The binder in this lesson covers a protruding loop and the neighbouring strands of a cyanobacterial DUF4177 domain-containing protein. This surface mixes exposed aromatic and aliphatic side chains with lysines, acidic groups and open backbone. All the structures and binding effects we discuss are computed, not measured.

Target: MQKWEYLFVDANMYPFGNKLISLYVNGEEQRDWKQGSLHLFVNHLGEEGWELVALDHDSKYDQNCLIFKRPKLI

Starting antibody Fv: VH: QVQLVQSGAEVKKPGSSVKVSCKASGYISKDRLSHWVRQAPGQGLEWIGYIIISNGDAEYNQNFKDKATITADESTNTAYMELSSLRSEDTAFYFCARWISPDSYWGQGTTVTVSS VL: DIQLTQSPSSLSASVGDRVTMSCKSSQSLYDSLTGRDLLAWYQQKPGKAPKLLIYWASILQSGVPSRFSGSGSGTDFTLTISSLQPEDIATYYCHQLDFYWTFGGGTKLEIK

Folding the sequences together gives this model.
């Protein structure tokens, strides 16, 4: 039976550019990604085998929740 | 409606300190940059620094690193700026500001007067 | 560090005139990931907080009169008032849209 593992990524974006204010992976802050590029982070996850499967954009707070999945091996 | 409300005017003696508050009303995200800006009488705008209220992360203009301390109270969505070792040159209007795309929100300004 | 240089420092014009003012950046403000120039224009009247007029160099903020426009790219930017009105008396600042804020020195606009 194929099983899946998931990542929930909360990205708080600078409103006028493509820079991260803060980034959380399953609720844990990734401080090294402050002022980093969301696109580079997503591609980094892709190199680790994660597939982006959903994006929830909250326009009121200009926040993004990205949901990734990956096959759970064995 | 969203507003930034600052604390009232301050008159201080040289060598003392002052703490100015900036409280958000309404629903403003704590995950945004909360900026402080100085304007001396008849002069332009000078950026002092910012804080992210939700995590306390602050950055400063190099010219203000030894003058200003920016803090926050997450529970009240309030940013603070403390000015130390006040001199007459610190007499100015002080504004707080936040971006919530596509709007900029500014406080009403706080006058700090330093005189002997 | 980015420096913004505004010119002229002061300007006097008549009601109905076309008014232009310049902002020059020491480094390009173009952001290739968004395709935008990260520059804003503010209007400030005495005793008031600055008011946003334009962001991304040329995008007019909601509620700002259409006589205001922004142009330019990279390092050179212009604010234009197509027909000056009495209520446009103010100081105008250009501003870098970044984590670290930079303001130009301002252009003070007066009516003749």
């Amino acid at each position: 039976m194929q099983k899946w593992e998931y990542l929930f990524v909360d990205a708080n974006m600078y409103p006028f550019g493509n820079k991260l204010i803060s980034l959380y992976v399953n609720g844990e802050e990734q401080r090294d990604w402050k002022q980093g590029s969301l696109h580079l982070f997503v591609n980094h996850l892709g190199e680790e085998g994660w597939e982006l499967v959903a994006l929830d954009h909250d326009s009121k707070y200009d926040q993004n929740c990205l949901i990734f999945k990956r096959p759970k091996l064995i | 409606q969203v507003q930034l409300v600052q604390s009232g005017a301050e008159v201080k003696k040289p060598g003392s300190s002052v703490k100015v508050s900036c409280k958000a009303s309404g629903y403003i995200s704590k995950d945004r940059l909360s900026h402080w800006v100085r304007q001396a009488p008849g002069q332009g705008l000078e950026w002092i620094g910012y804080i992210i209220i939700s995590n306390g992360d602050a950055e400063y203009n190099q010219n203000f690193k030894d003058k200003a301390t920016i803090t926050a109270d997450e529970s009240t969505n309030t940013a603070y700026m403390e000015l130390s070792s006040l001199r007459s040159e610190d007499t100015a209007f002080y504004f707080c500001a936040r971006w919530i795309s596509p709007d900029s929100y500014w406080g009403q300004g706080t006058t700090v007067t330093v005189s002997s | 560090d980015i420096q913004l240089t505004q010119s002229p420092s002061s300007l006097s014009a008549s009601v109905g005139d076309r008014v232009t003012m310049s902002c020059k950046s020491s480094q390009s403000l173009y952001d290739s990931l968004t395709g935008r120039d990260l520059l804003a224009w503010y209007q400030q009247k005495p005793g008031k907080a600055p008011k946003l007029l334009i962001y991304w160099a040329s995008i007019l903020q909601s509620g700002v009169p259409s006589r205001f426009s922004g142009s330019g790219s990279g390092t050179d930017f212009t604010l234009t008032i197509s027909s000056l009105q009495p209520e446009d008396i103010a100081t105008y600042y250009c501003h870098q849209l970044d984590f670290y804020w930079t303001f130009g020195g301002g252009t003070k606009l007066e009516i003749k």

Binder residues carry H: for the heavy chain or L: for the light chain, and target residues have no prefix. Numbering runs sequentially along each chain. A script chooses the mutations, and each design is compared with the baseline, the best design so far.

## Design 1: H:N55D

H:N55, in CDR-H2, hydrogen-bonds to E29. True or false: H:N55D outperforms the baseline?

Prediction: false, the two roughly tie. The aspartate forms a salt bridge with K34 but sits near the like charge of E29. Meanwhile, K34 loses its hydrogen bond to H:Y50 and its salt bridge to H:E59. Gains and losses probably cancel, and the baseline stays.

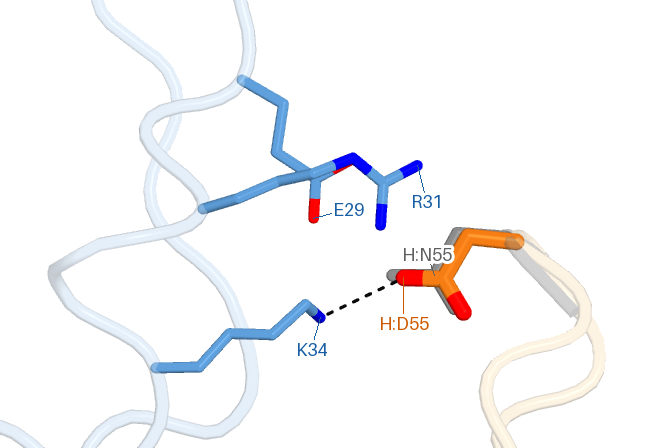
H:N55D near E29, R31 and K34, with the old side chain gray, the new one orange and target residues blue. Only one of the repeated predictions is pictured each time, with dashes for its possible hydrogen bonds; the discussion ignores those that don't recur across predictions.

## Design 2: H:D31N

H:D31, in CDR-H1, rests against N12 and hydrogen-bonds to Q63. What is the verdict on H:D31N?

Prediction: neutral, so we keep the aspartate. Asparagine retains the N12 contact without the bond to Q63, suggesting that neither that bond nor the charge contributes much.

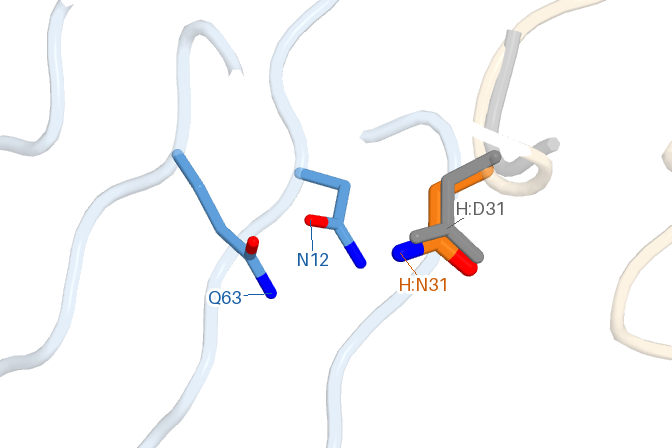
H:D31N with N12 and Q63.

## Design 3: H:Y50R

H:Y50, in CDR-H2, lies against K34 and hydrogen-bonds to it. What effect should we expect from H:Y50R?

Prediction: greatly diminished binding. The variant cannot be placed reliably on the target, so we have no new contacts to read. Plausibly, losing the ring and setting a positive charge beside a lysine both hurt.

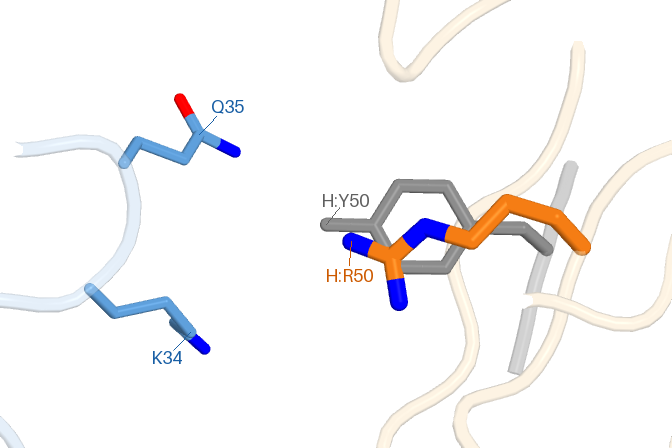
H:Y50R with K34 and Q35.

## Design 4: L:F99I

L:F99, in CDR-L3, nestles among Y14, K19, I21 and Q35. Is it true that L:F99I beats the baseline?

Prediction: false, it underperforms. Isoleucine keeps the other contacts but no longer reaches I21. H:R32 gains a hydrogen bond to the M13 backbone, while H:Y50 loses its bond to K34. The broad phenyl ring probably fills this space better than a short, branched chain.

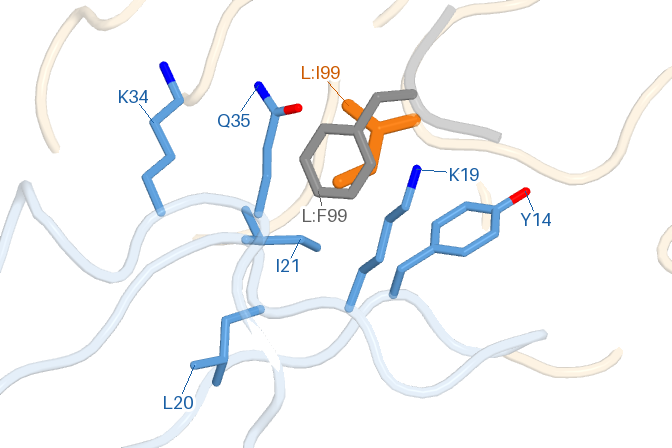
L:F99I among Y14, K19, L20, I21, K34 and Q35.

## Design 5: H:D31S + L:T34R

H:D31 touches N12 and Q63, while L:T34, in CDR-L1, sits against G17 and N18. How do we judge H:D31S + L:T34R?

Prediction: strongly detrimental. No trustworthy binding geometry emerges. Since H:D31 tolerates asparagine, we might suspect the long, positive arginine of crowding the target loop, but neither mutation is tested alone.

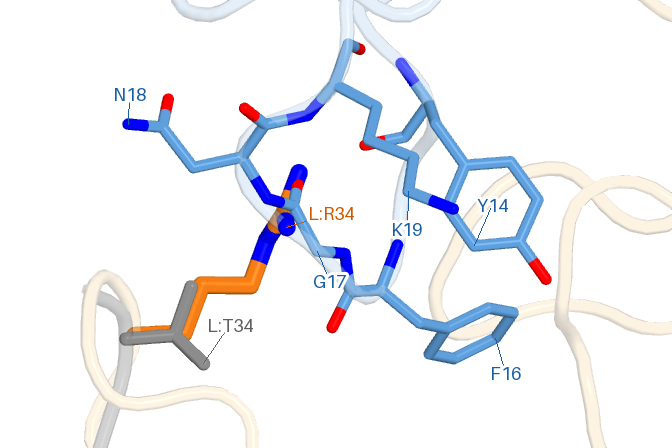
L:T34R, overlaid on the baseline's pose, with Y14, F16, G17, N18 and K19.

## Design 6: H:L33I + L:L33Q

H:L33, in CDR-H1, contacts Y14 and I21, and L:L33, in CDR-L1, contacts N18. What should H:L33I + L:L33Q do to binding?

Prediction: diminish it. The isoleucine keeps the leucine's partners, and the glutamine hydrogen-bonds to N18 and S37 while touching H39. Hydrogen bonds to N12 and Y14 appear elsewhere, but those from H:R32 to the Y61 backbone and H:Y50 to K34 disappear. New polar contacts do not guarantee a gain, and we cannot say which mutation is responsible.

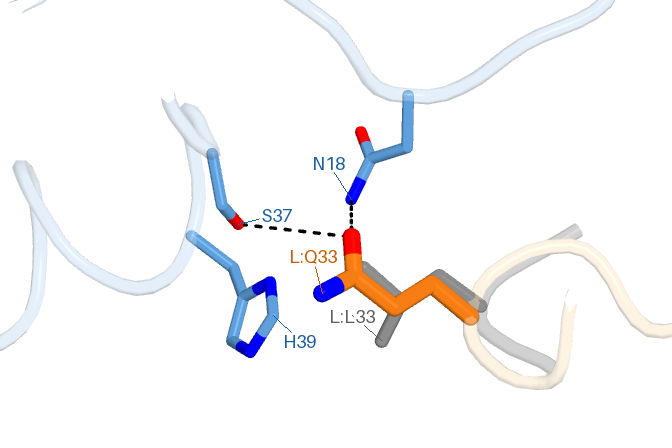
L:L33Q with N18, S37 and H39.

## Design 7: H:W99D

H:W99, in CDR-H3, lies against F16. True or false: H:W99D outperforms the baseline?

Prediction: true, and it becomes the new baseline. Aspartate still touches F16, H:R32 gains a hydrogen bond to the M13 backbone, and L:Y100 settles against Q35. Light-chain residues already surround F16, so the bulky tryptophan may be unnecessary. The negative charge may also help, although it forms no salt bridge with the target.

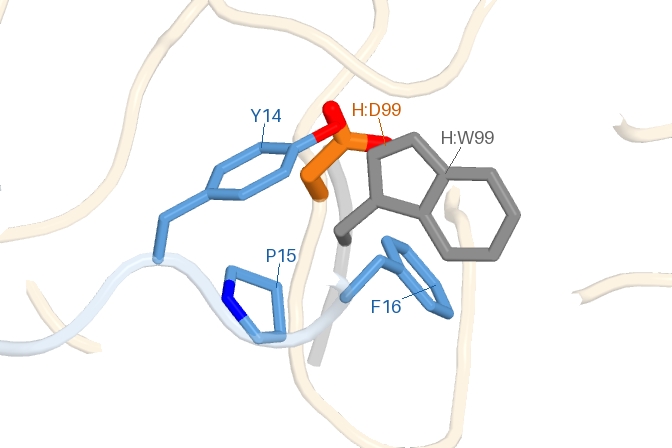
H:W99D beside Y14, P15 and F16.

## Design 8: H:L33R + L:Y55L

H:L33 meets Y14 and I21, and the framework residue L:Y55 flanks F16. What is the verdict on H:L33R + L:Y55L?

Prediction: detrimental. Both replacements keep their partners, and H:D99 gains contact with Y14. However, packing is lost between H:Y50 and K34, L:T34 and G17, and L:F99 and Y14. A charge on a hydrophobic patch, the missing ring beside F16, or both could be loosening the fit.

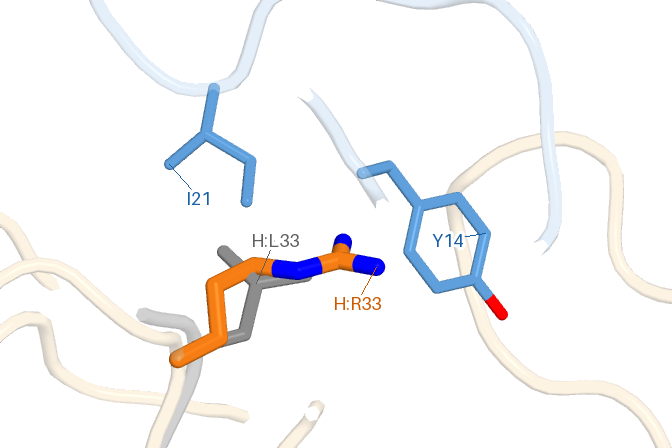
H:L33R with Y14 and I21.

## Design 9: H:R32G

H:R32, in CDR-H1, hydrogen-bonds to the backbone of M13, Y61 and D62. What effect do we expect from H:R32G?

Prediction: essentially none, and the arginine stays. Glycine gives up those bonds and only grazes I21, and H:N55 loses its packing against E29. In return, H:Y27 reaches K60 and H:D31 bonds to Q63. The neighbours may be compensating, so even a well-connected side chain can be dispensable.

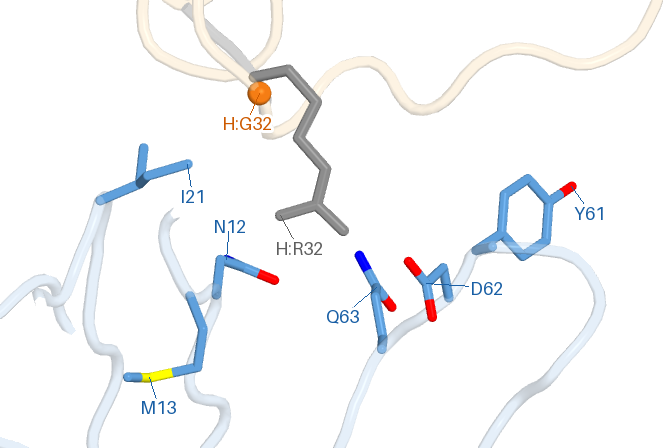
H:R32G with N12, M13, I21, Y61, D62 and Q63.

## Design 10: H:Y27L + H:S101Y

H:Y27, in CDR-H1, leans on Y61, and H:S101, in CDR-H3, on P15. Is it true that H:Y27L + H:S101Y beats the baseline?

Prediction: false, they come out about level, and neither mutation is kept. Both new side chains retain the old contacts, while H:R32 loses its bond to M13. These positions may tolerate changes in size, though opposing effects could also be cancelling.

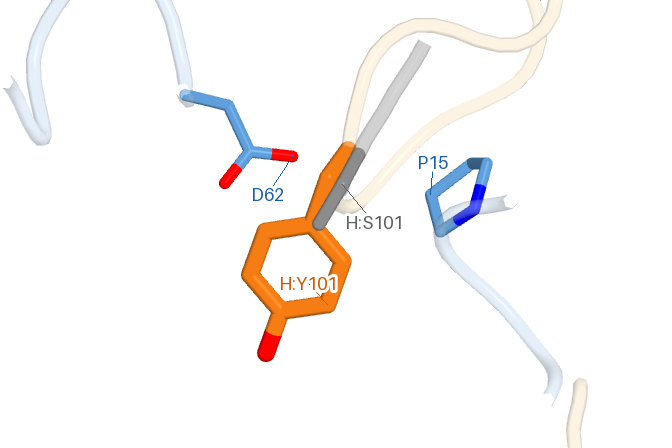
H:S101Y with P15 and D62.

## Design 11: H:D57L + H:D99L

H:D57, in CDR-H2, packs against K34 and forms a salt bridge with it, while H:D99 touches F16. How do we judge H:D57L + H:D99L?

Prediction: detrimental. H:L57 touches K34 but cannot pair with its charge, and H:L99 contacts P15 and F16. The H:R32 bond to M13 and the H:N55 packing on E29 are lost. Added hydrophobic contact apparently fails to repay the removal of the carboxylates, though we cannot divide the cost between them.

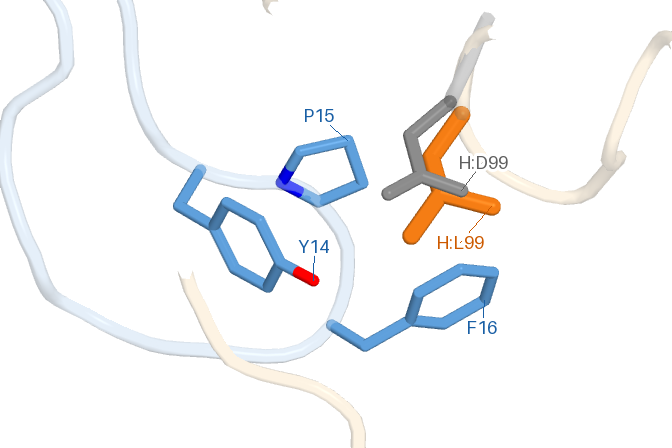
H:D99L beside Y14, P15 and F16.

## Design 12: H:I100L

H:I100, in CDR-H3, only brushes P15. What should H:I100L do to binding?

Prediction: have no appreciable effect, so the baseline stands. Leucine makes the same glancing contact, and the target probably has little opportunity to distinguish the two isomers.

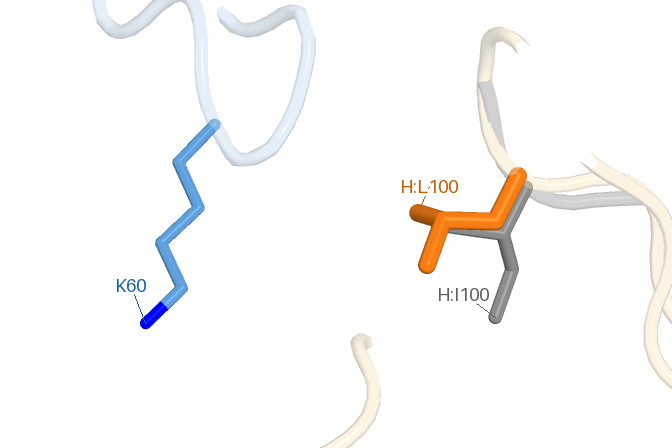
H:I100L with K60.

## Design 13: H:D99N

We return to H:D99, which rests against F16. True or false: H:D99N outperforms the baseline?

Prediction: false, it underperforms. Asparagine still touches F16, but the H:R32 bond to M13 disappears. That alone is a poor explanation, since designs 9 and 10 lose the same bond and tie. Asparagine is nearly the size of aspartate, so we can infer that the charge matters, consistent with the tryptophan and leucine results.

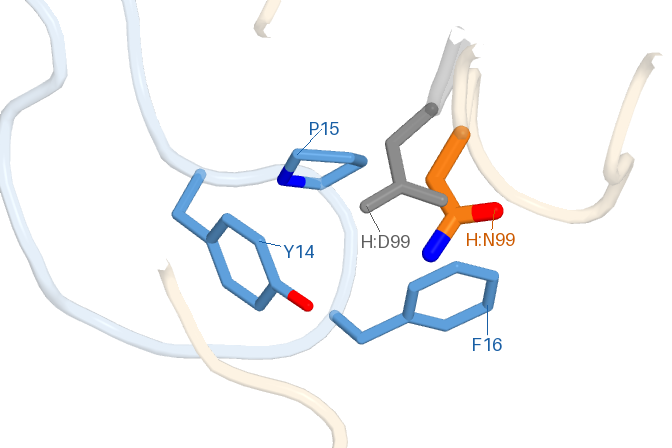
H:D99N beside Y14, P15 and F16.

## Design 14: H:Y50D

H:Y50 offers K34 both a packing surface and a hydrogen bond. What is the verdict on H:Y50D?

Prediction: strongly detrimental. Aspartate makes no lasting contact with the target. Although L:L38 gains contact with G17, packing is lost from H:D31 to N12, H:N55 to E29 and H:D99 to F16. With either charge faring badly here, the tyrosine's shape and reach probably matter most.

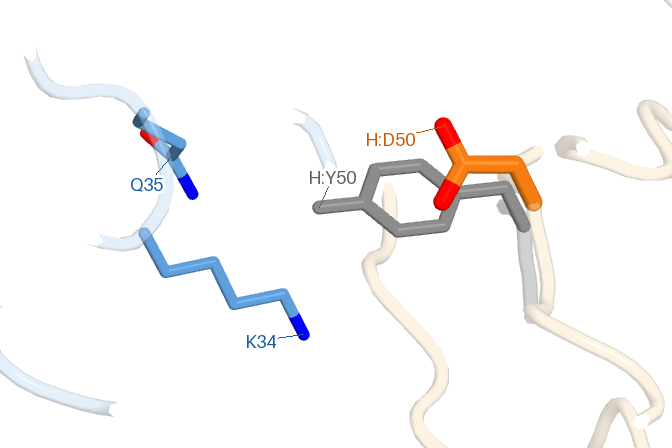
H:Y50D with K34 and Q35.

## Design 15: H:L33D

H:L33 sits on the patch formed by Y14 and I21. What effect do we expect from H:L33D?

Prediction: greatly diminished binding. The complex has no dependable modelled arrangement. The likely cause is a carboxylate stripped of water against nonpolar side chains. The designs carrying isoleucine or arginine here also fall behind, although each includes another mutation.

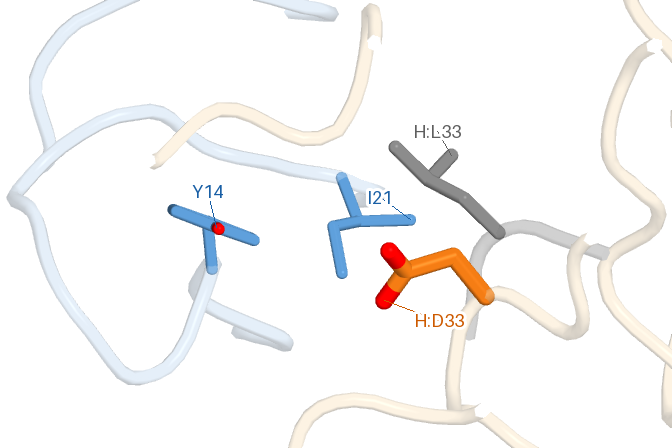
H:L33D with Y14 and I21.

## Design 16: H:D57E + H:E59L

H:D57 and H:E59, both in CDR-H2, form salt bridges with K34, and H:D57 also packs against it. Is it true that H:D57E + H:E59L beats the baseline?

Prediction: false, it falls far behind. H:E57 pairs with R31 and K34 but approaches the negative E29, while H:L59 merely skims Q35. H:Y50 loses hold of K34 entirely, and H:N55 stops packing on E29. New contacts with Y61 and Y14 do not compensate. Together, the mutations appear to disrupt a closely fitted arrangement around the lysine.

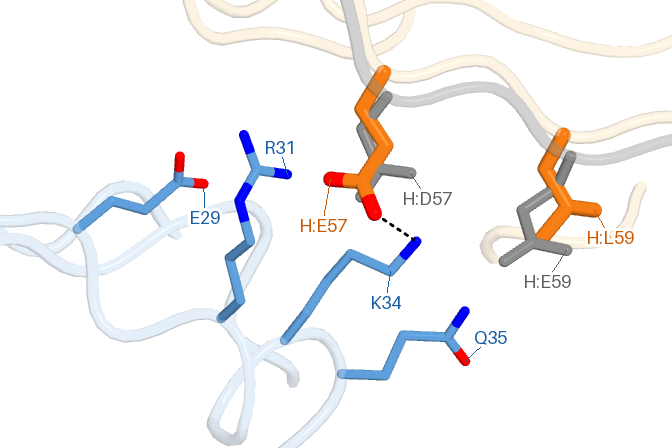
H:D57E + H:E59L with E29, R31, K34 and Q35.

## Design 17: H:P102R + L:L33E

H:P102, in CDR-H3, has no consistent target contact, while L:L33 touches N18 and H39. How do we judge H:P102R + L:L33E?

Prediction: beneficial, and both mutations join the baseline. H:R102 hydrogen-bonds to the P15 backbone and lies against F16, while the backbone of L:E33 hydrogen-bonds to N18. Packing is lost from H:L33 to Y14, H:S101 to P15 and L:Y100 to Q35. The new hold on the target loop plausibly outweighs those losses, but neither mutation can take sole credit.

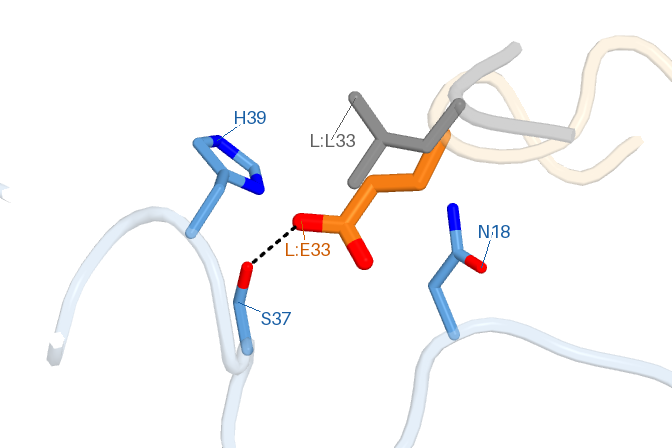
L:L33E with N18, S37 and H39.

## What the target wants

The best design combines H:W99D + H:P102R + L:L33E. It is predicted to bind far better than the starting antibody, with moderate confidence in the modelled interface.

Final sequence: VH: QVQLVQSGAEVKKPGSSVKVSCKASGYISKDRLSHWVRQAPGQGLEWIGYIIISNGDAEYNQNFKDKATITADESTNTAYMELSSLRSEDTAFYFCARDISRDSYWGQGTTVTVSS VL: DIQLTQSPSSLSASVGDRVTMSCKSSQSLYDSETGRDLLAWYQQKPGKAPKLLIYWASILQSGVPSRFSGSGSGTDFTLTISSLQPEDIATYYCHQLDFYWTFGGGTKLEIK

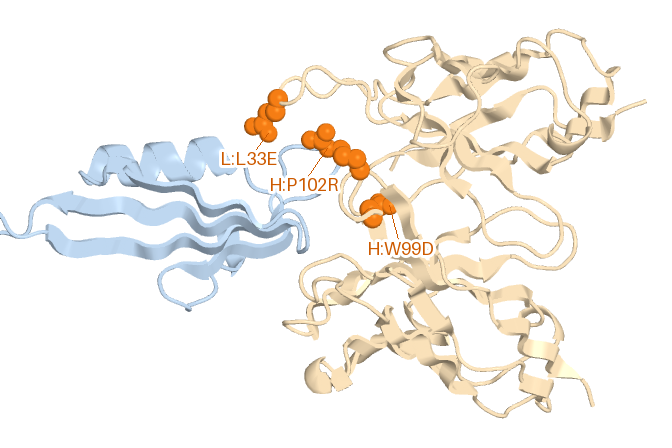
The whole final complex, with the target pale blue, the binder pale orange and side chains that differ from the start as orange spheres.

The predictions favor enclosing the loop from Y14 to K19. L:Y55, L:W56 and L:L97 surround F16 with aromatic and aliphatic surface, while L:D98 pairs with K19. At H:99 they prefer aspartate to tryptophan or asparagine. They also favor H:R102 and L:E33 as a pair, adding hydrogen bonds to this loop.

Around Y14 and I21, the models favor hydrophobic side chains, with a broad ring at L:F99 and leucine at H:L33. At K34 they favor the tyrosine H:Y50, supported by the acidic H:D57 and H:E59. H:D31, H:R32, H:N55 and H:I100 each accept the one substitution tested alone, without predicted gain.

The predictions argue against a charge at H:33 or H:50, a smaller side chain at L:99, and the paired changes that disturb the acids around K34. Arginine at L:34 also deserves caution, though it is never tested alone.